# Engineering an antibody Fv against an *Erwinia tracheiphila* phage protein

The target was a phage protein from *Erwinia tracheiphila*. Its binding site joined strands near the N-terminus with a helical surface near the C-terminus, and both parts mixed hydrophobic and charged side chains.

Target sequence: MPAKLLMKEILQVTPDSKAELVIWEVDPAVKTSNHKYKYRLAYIVSNTCVVRYDNEAGKGDHKHIGDTEVKTIFTTVQQLLKDFWTDVKIFQR

Starting Fv: VH: QVQLVESGGGLIQPGGSLRLSCAVSGFSLSLTFMTWVRQAPGKGLEWVSVIDTDGNTNYADSVVGRFTISRDNSKNTLYLQMNSLRAEDTAVYYCASSPPRPSGSLHFDYWGQGTLVTVSS VL: DIQMTQSPSTLSASVGDRVTITCRASQSTDTKLAWYQQKPGKAPKLLIYDDRILRSGVPSRFSGSGSGTEFTLTISSLQPDDFATYYCQQNDSSYRVTFGQGTKVDIK

Here is the predicted structure of the unmutated complex.
Amino acid sequence: MPAKLLMKEILQVTPDSKAELVIWEVDPAVKTSNHKYKYRLAYIVSNTCVVRYDNEAGKGDHKHIGDTEVKTIFTTVQQLLKDFWTDVKIFQR
Amino acid sequence: QVQLVESGGGLIQPGGSLRLSCAVSGFSLSLTFMTWVRQAPGKGLEWVSVIDTDGNTNYADSVVGRFTISRDNSKNTLYLQMNSLRAEDTAVYYCASSPPRPSGSLHFDYWGQGTLVTVSS
Amino acid sequence: DIQMTQSPSTLSASVGDRVTITCRASQSTDTKLAWYQQKPGKAPKLLIYDDRILRSGVPSRFSGSGSGTEFTLTISSLQPDDFATYYCQQNDSSYRVTFGQGTKVDIK
């Protein structure tokens, strides 16, 4: 079964910032993440990505906050989105 | 590529029941807020119900206790069970979706074409 | 619940006119306001979200302004495609949704 698109959205958050959200369900599962979801969630301020969650680069589930890269633990797509928006809100403060 | 298609509308007598369906393609409805909005002939838009990404629901006062919003994630389909129908429930019923936003705002990017429910003796 | 009152309920305008529609909320909330356009027999179409952000593909003659309890949709130079009914919309923290009663923009 080819990849199934679960979400593809571009959401402007402020006049100078946006979120780009892409989530796929893939078969076979993403080996580096041990689950069936492939995603890239990015918060971009004035053309600079300041928050990113992804598992596409062969590094497993991880996030970037500015220049800092941190491994993450995947549970559900719903929780992934909640975690992403939490970091976006923290960055906006 | 995104499509929402309502069905199940029709003519029903007062006190009757109908179930509306909204088939969703192009995204997973479980990752968005799904809502029902109705519009009586010649009138404005009236919110009916919402289901959030966690499955929690809320209802307009005019329908609470009579209508039930639900979804089947495996079929990517939203439902509205309408019981104890009244003449004032006569309307075109739309389904609509909003992605979750950090503002907490529901902004309905996608709408179906609507399905007409007529409640008349 | 938030009650939303639009003014005017109807207006007549000519192509090229500047059109202003107001929406007043009964109380302020932390959430943002959206504007929709609806033509007869069609579903509503989102124009503006988060008070003033223009949805992709919406002409730049549309703009939103305001905050708190008072909001304005402006069409800087009315075009034939803009004759429609316009709705404002907001939700509270419990995701209860309210629409304004609508403003019909007719050709003069």

All structures and binding outcomes described here were estimated by computation, and none was measured. Binder residues are marked HC (heavy chain) or LC (light chain), and unmarked residues belong to the target. Numbering runs sequentially along each chain and follows no antibody convention. Each variant was compared with the parent, the best design at that point, and its mutations were carried forward only where stated.

## 1. Glycine at HC 30

The first variant had glycine in place of HC Ser30, a CDR-H1 residue that only grazed Gln78. When this mutation was put into the binder, predicted affinity held about level. Glycine grazed Gln78 too, suggesting that the serine hydroxyl contributed little at this stage. The parent kept its serine.

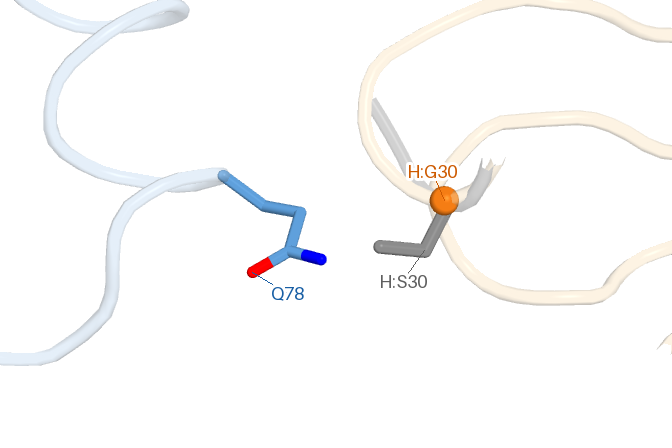
Glycine in place of HC Ser30 near Gln78, with the old side chain in gray, the new residue in orange and the target in blue. The close-ups each come from a single predicted structure, whose polar contacts are dashed; the text follows the consensus of the predictions, so the two can differ.

## 2. Mutations at HC 30, 31, 109 and 110

Tyrosine replaced HC Ser30, isoleucine HC Leu31, threonine HC Asp109 and glutamate HC Tyr110. The leucine had packed against Leu6, Met7, Val77, Gln78 and Leu81, spanning strand and helix. The aspartate had sat near the like-charged Glu9, which HC Tyr110 brushed.

This binder was predicted to be far weaker than the parent. It could not be placed reliably on the target, so no individual mutation could be blamed.

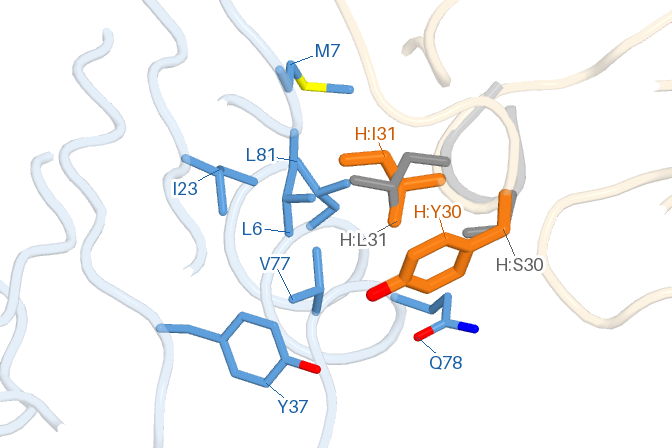
Isoleucine in place of HC Leu31 and tyrosine in place of HC Ser30, shown with Leu6, Met7, Val77, Gln78 and Leu81.

## 3. Methionine at HC 110 and valine at LC 53

Methionine stood in place of HC Tyr110, which lay at the edge of Glu9, and valine in place of LC Ile53, which rested on Gln12. With these engineered in, the target was expected to find the Fv a looser partner. Valine still reached Gln12, but methionine made no lasting contact. Losing the ring or shortening the isoleucine could each have contributed.

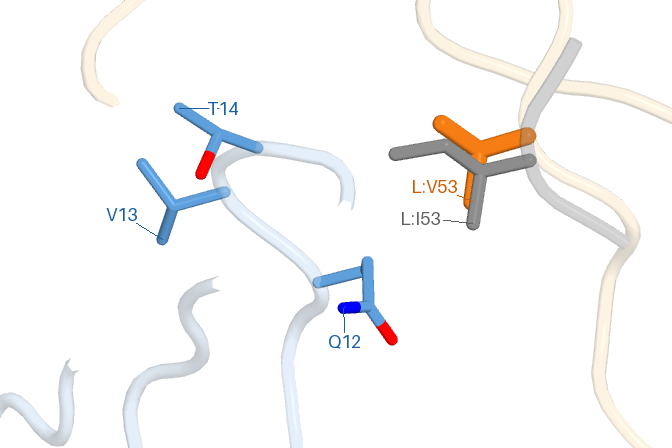
Valine in place of LC Ile53, beside Gln12, Val13 and Thr14.

## 4. Mutations at HC 27, 30, 31 and 101

Alanine replaced HC Phe27, isoleucine HC Ser30, methionine HC Leu31 and serine HC Arg101. Apart from the well-packed leucine, these residues had made only glancing contacts: phenylalanine with Leu5 and Leu6, serine with Gln78, and arginine with Leu11.

With the mutations in place, modelled binding was far worse, and no dependable binding geometry emerged. Disturbing HC Leu31 was a plausible cause, though it was not tested alone.

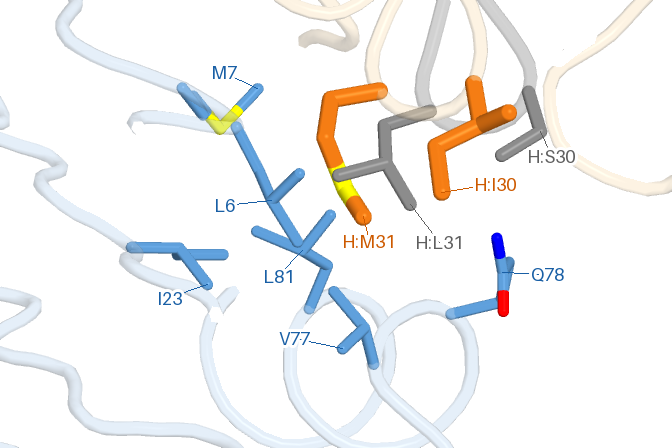
Methionine in place of HC Leu31 and isoleucine in place of HC Ser30, shown with Leu6, Met7, Val77, Gln78 and Leu81.

## 5. Phenylalanine at HC 99

In CDR-H3, phenylalanine took the place of HC Pro99, which had packed against Leu11. The mutation amounted to an upgrade in predicted binding, and the variant became the parent.

The ring lay against Met7 and Glu9, and the close approach of HC Asp109 to Glu9 disappeared. The gain probably reflected broader packing on the strand, perhaps helped by less repulsion between the carboxylates.

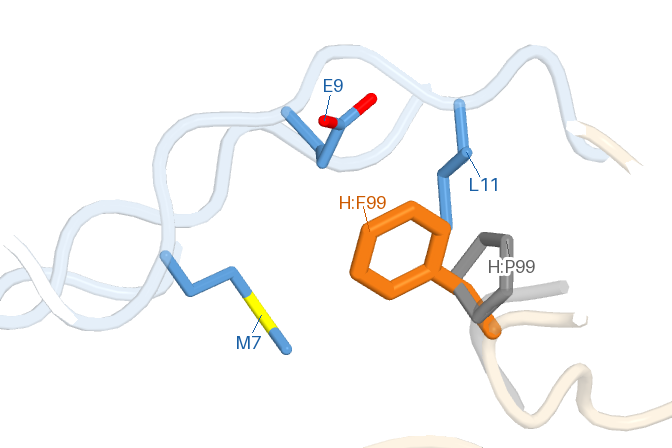
Phenylalanine in place of HC Pro99, with Met7, Glu9 and Leu11.

## 6. Arginine at HC 110

Arginine was put in place of HC Tyr110, which in the new parent both packed against Glu9 and hydrogen-bonded to it. In this variant, predicted recognition of the target was poorer.

Arginine formed a salt bridge with Glu9 but gave up the packing. Charged groups must shed water to pair, so the bridge may have been worth less than the tyrosine contacts it displaced.

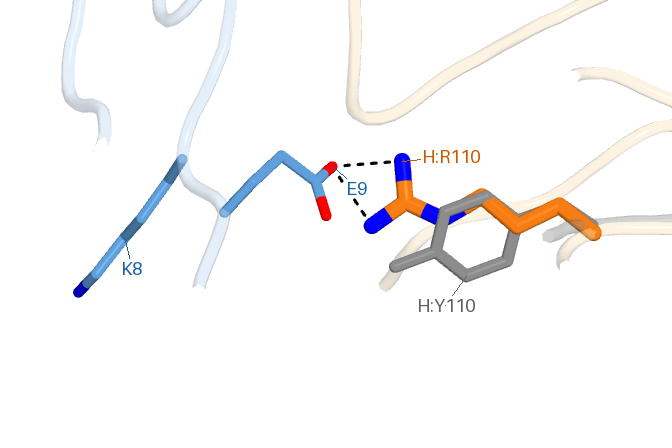
Arginine in place of HC Tyr110, with Lys8 and Glu9.

## 7. Alanine at HC 100 and leucine at HC 102

Alanine replaced HC Pro100, whose backbone hydrogen-bonded to Trp85, and leucine replaced HC Pro102, which leaned on the same tryptophan. When both were introduced, computed affinity fell sharply.

Leucine reached Trp85, Val88 and Lys89, but alanine only skimmed Trp85 and the hydrogen bond was gone. Proline restricts backbone motion, so the extra packing may have come at the expense of a favorable loop shape.

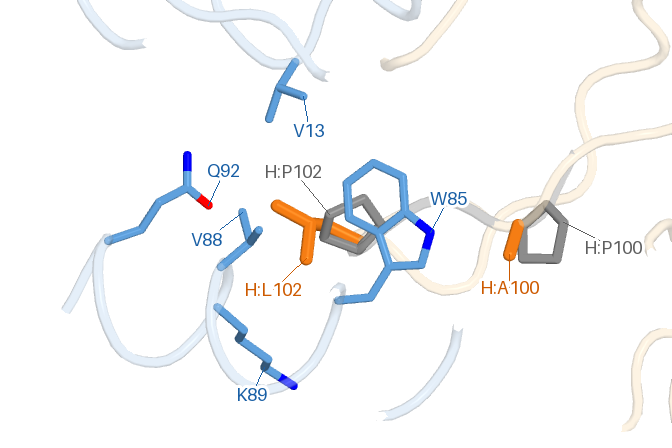
Leucine in place of HC Pro102 and alanine in place of HC Pro100, with Trp85, Val88 and Lys89.

## 8. Mutations at HC 28, 31, 99 and 110

This variant had glutamate in place of HC Ser28, asparagine in place of HC Phe99, and phenylalanine in place of both HC Leu31 and HC Tyr110. The serine had packed against Leu6 and shared a main-chain hydrogen bond with it. The leucine had spanned strand and helix, while the aromatic residues together covered Met7 and Glu9.

The resulting binder was predicted to be much weaker than the parent. Its position on the target was uncertain, leaving no contacts to explain the loss.

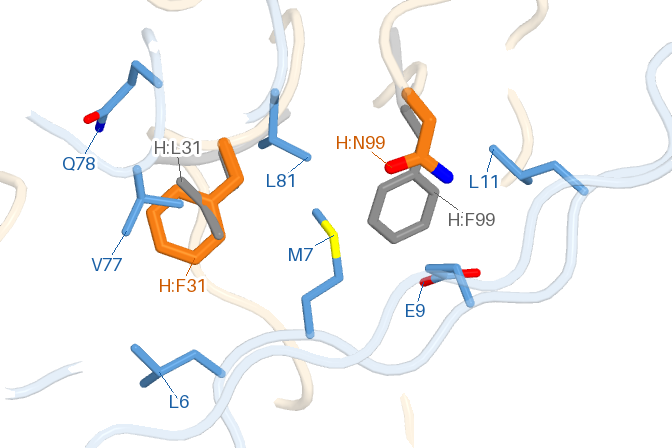
Phenylalanine in place of HC Leu31 and asparagine in place of HC Phe99, shown with Leu6, Met7, Glu9, Val77 and Leu81.

## 9. Phenylalanine at HC 110

Phenylalanine in place of HC Tyr110 removed just the hydroxyl from the ring that contacted Glu9. So engineered, the Fv was expected to be a looser partner. The ring still packed against Glu9, but the hydrogen bond was lost. Taken with the arginine variant, this suggested that the position needed both packing and a polar contact, which tyrosine supplied together.

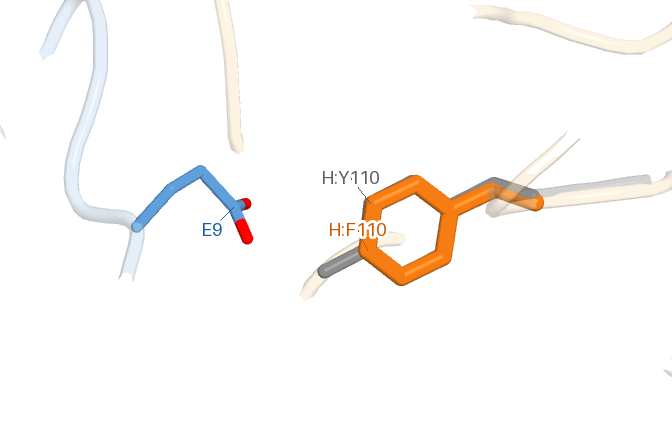
Phenylalanine in place of HC Tyr110, beside Glu9.

## 10. Glutamate at HC 100 and serine at LC 91

Glutamate replaced HC Pro100, the backbone partner of Trp85, and serine replaced LC Asn91, which had no persistent target contact. With both in place, the Fv was predicted to bind better, and it became the parent.

Glutamate merely brushed Leu11 and Trp85, and serine did not engage the target. The contacts did not explain the gain.

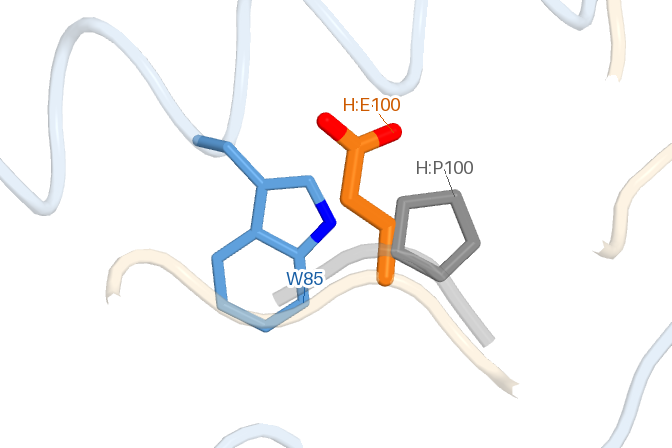
Glutamate in place of HC Pro100, beside Trp85.

## 11. Mutations at HC 32, 33 and 109 and LC 32

Valine replaced HC Thr32, leucine HC Phe33, phenylalanine HC Asp109 and arginine LC Lys32. None of the old residues touched the target consistently in the parent. The set was an upgrade to modelled binding, and all were carried forward.

HC Phe109 packed against Leu11 and HC Val32 grazed Met7, while the leucine and arginine made no lasting contact. Elsewhere, HC Ser30 gained a hydrogen bond to Gln78, and Lys82 gained a hydrogen bond with HC Thr53 and a salt bridge with HC Glu100. LC Ile53 lost contact with Pro15. Covering the hydrophobic Leu11 probably helped, but this variant alone could not apportion the credit.

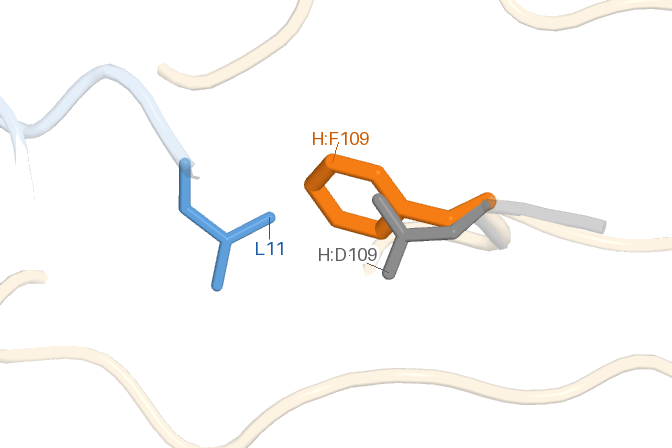
Phenylalanine in place of HC Asp109, beside Leu11.

## 12. Mutations at HC 31, 32 and 99 and LC 53

Tyrosines replaced HC Leu31, still spanning strand and helix, and HC Val32, near Met7. Glycine replaced HC Phe99, which now covered Met7, Glu9 and Leu11, and leucine replaced LC Ile53, which lay along Gln12, Val13 and Thr14. In this variant, predicted recognition was far poorer.

The Fv shifted. HC Tyr31 lacked the leucine's packing with Met7 and Leu81, glycine lost touch with the target, and the recently gained polar bonds to Gln78 and Lys82 vanished. HC Tyr32 packed against Met7 and Glu9 and hydrogen-bonded to the latter, while LC Leu53 lay along Val13, Thr14 and Pro15. These new contacts apparently could not offset the losses.

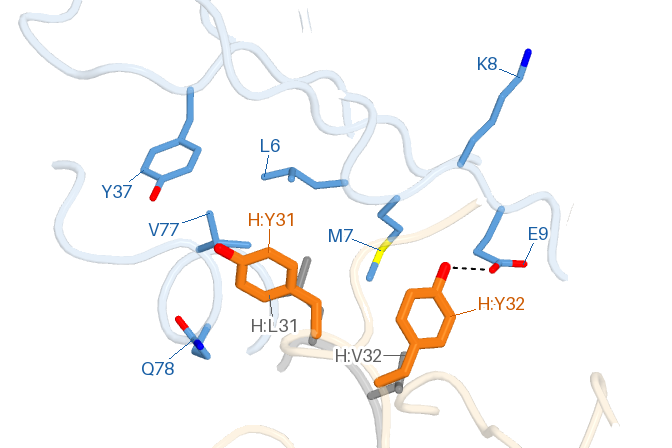
Tyrosines in place of HC Leu31 and HC Val32, with Leu6, Met7, Glu9, Val77 and Gln78.

## 13. Threonine at HC 109

Threonine was put in place of HC Phe109, which rested on Leu11. With this single mutation, predicted affinity fell steeply.

Threonine made no stable contact, and the bonds from HC Ser30 to Gln78 and from HC Thr53 and HC Glu100 to Lys82 were lost. The phenylalanine therefore seemed both to cover Leu11 and to seat the Fv so that polar groups elsewhere could meet.

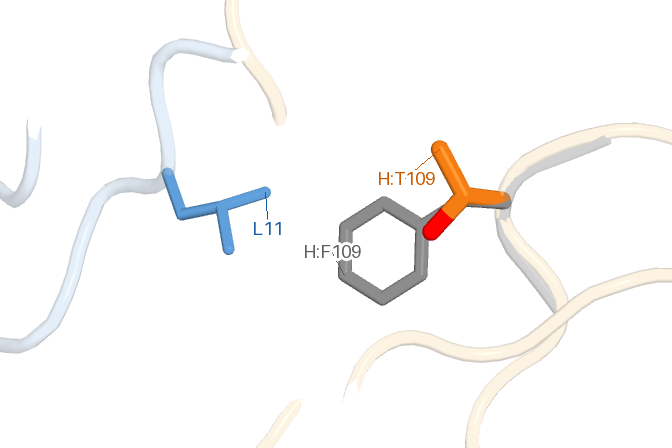
Threonine in place of HC Phe109, beside Leu11.

## 14. Glutamate at HC 26 and serine at LC 49

Glutamate replaced HC Gly26, which skimmed Leu5, and serine replaced LC Tyr49, a framework residue hydrogen-bonded to the Gln12 backbone. This binder was computed to be far weaker than the parent.

Glutamate still only skimmed Leu5, and serine did not hold the target. HC Pro102 lost its packing with Val13, although LC Ile53 regained Pro15. Serine was probably too short to deliver its hydroxyl to Gln12, but losing the flexible glycine may also have mattered.

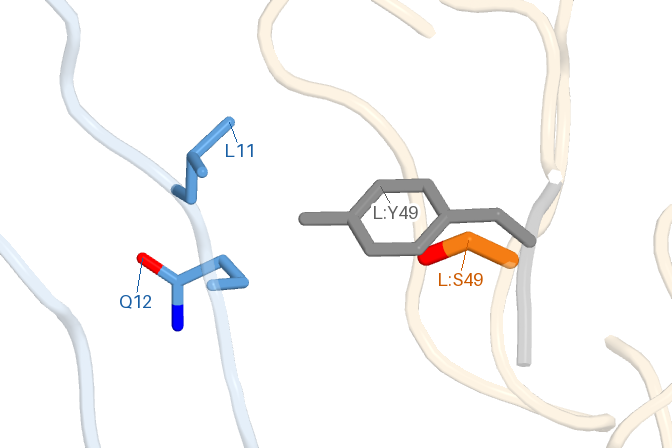
Serine in place of LC Tyr49, with Leu11 and Gln12.

## 15. Threonine at HC 28 and proline at HC 100

Threonine replaced HC Ser28, the partner of Leu6. Proline returned in place of HC Glu100, which by now paired with Lys82 and bonded through its backbone to Trp85. With both engineered in, the target was predicted to find the Fv a looser partner.

The backbone hydrogen bonds survived, but threonine did not pack against Leu6, and Lys82 lost both that salt bridge and its bond to HC Thr53. Either mutation could have accounted for the decline.

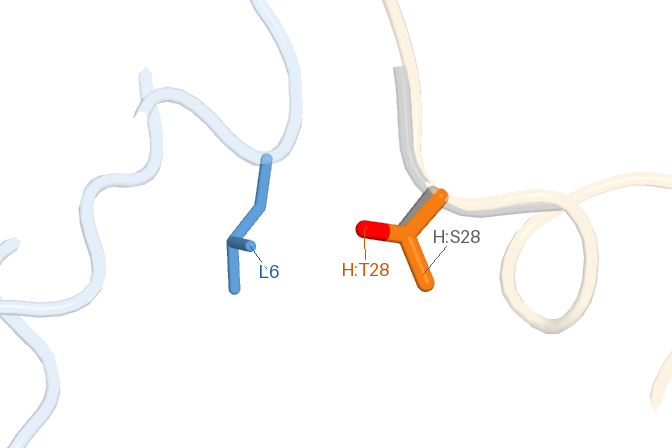
Threonine in place of HC Ser28, beside Leu6.

## The final design and what the target favored

Variant 11 was the best overall, with a confidently modelled interface and far better predicted binding than the starting Fv. It carried HC Val32, HC Leu33, HC Phe99, HC Glu100, HC Phe109, LC Arg32 and LC Ser91.

Final Fv: VH: QVQLVESGGGLIQPGGSLRLSCAVSGFSLSLVLMTWVRQAPGKGLEWVSVIDTDGNTNYADSVVGRFTISRDNSKNTLYLQMNSLRAEDTAVYYCASSFERPSGSLHFFYWGQGTLVTVSS VL: DIQMTQSPSTLSASVGDRVTITCRASQSTDTRLAWYQQKPGKAPKLLIYDDRILRSGVPSRFSGSGSGTEFTLTISSLQPDDFATYYCQQSDSSYRVTFGQGTKVDIK

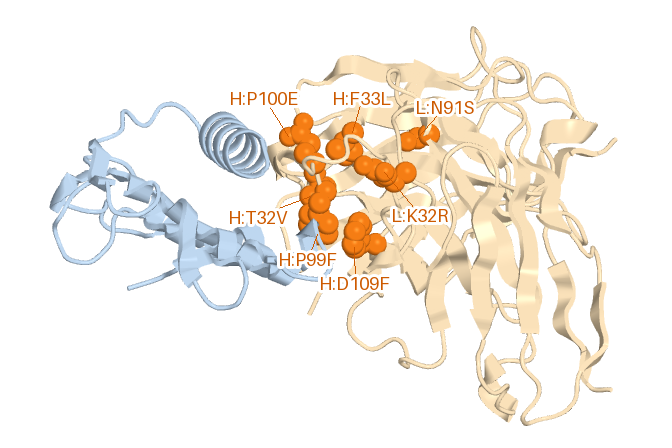
The final complex, with the target pale blue, the binder pale orange and side chains that differ from the start as orange spheres.

Along the strands, the predictions favored aromatic side chains: HC Phe99 over Met7, Glu9 and Leu11, HC Phe109 on Leu11, and HC Tyr110 offering Glu9 both ring and hydroxyl. Single mutations supported each choice.

Other preferences rested on contacts and combined mutations. The favored design kept a small HC Ser28 against Leu6, an aliphatic HC Leu31 between strand and helix, and HC Pro102 against Val13, Trp85 and Lys89. LC Tyr49 reached the Gln12 backbone, with LC Ile53 packed alongside. On the helical surface, the acidic HC Asp54 and HC Glu100 joined HC Thr53 around Lys82, while HC Ser30 bonded to Gln78.

The predictions argued against removing the aromatic rings or trading tyrosine's packing for a salt bridge. Less directly, they also disfavored replacing HC Leu31, shortening LC Tyr49, and exchanging the prolines at HC 100 and HC 102 together for alanine and leucine.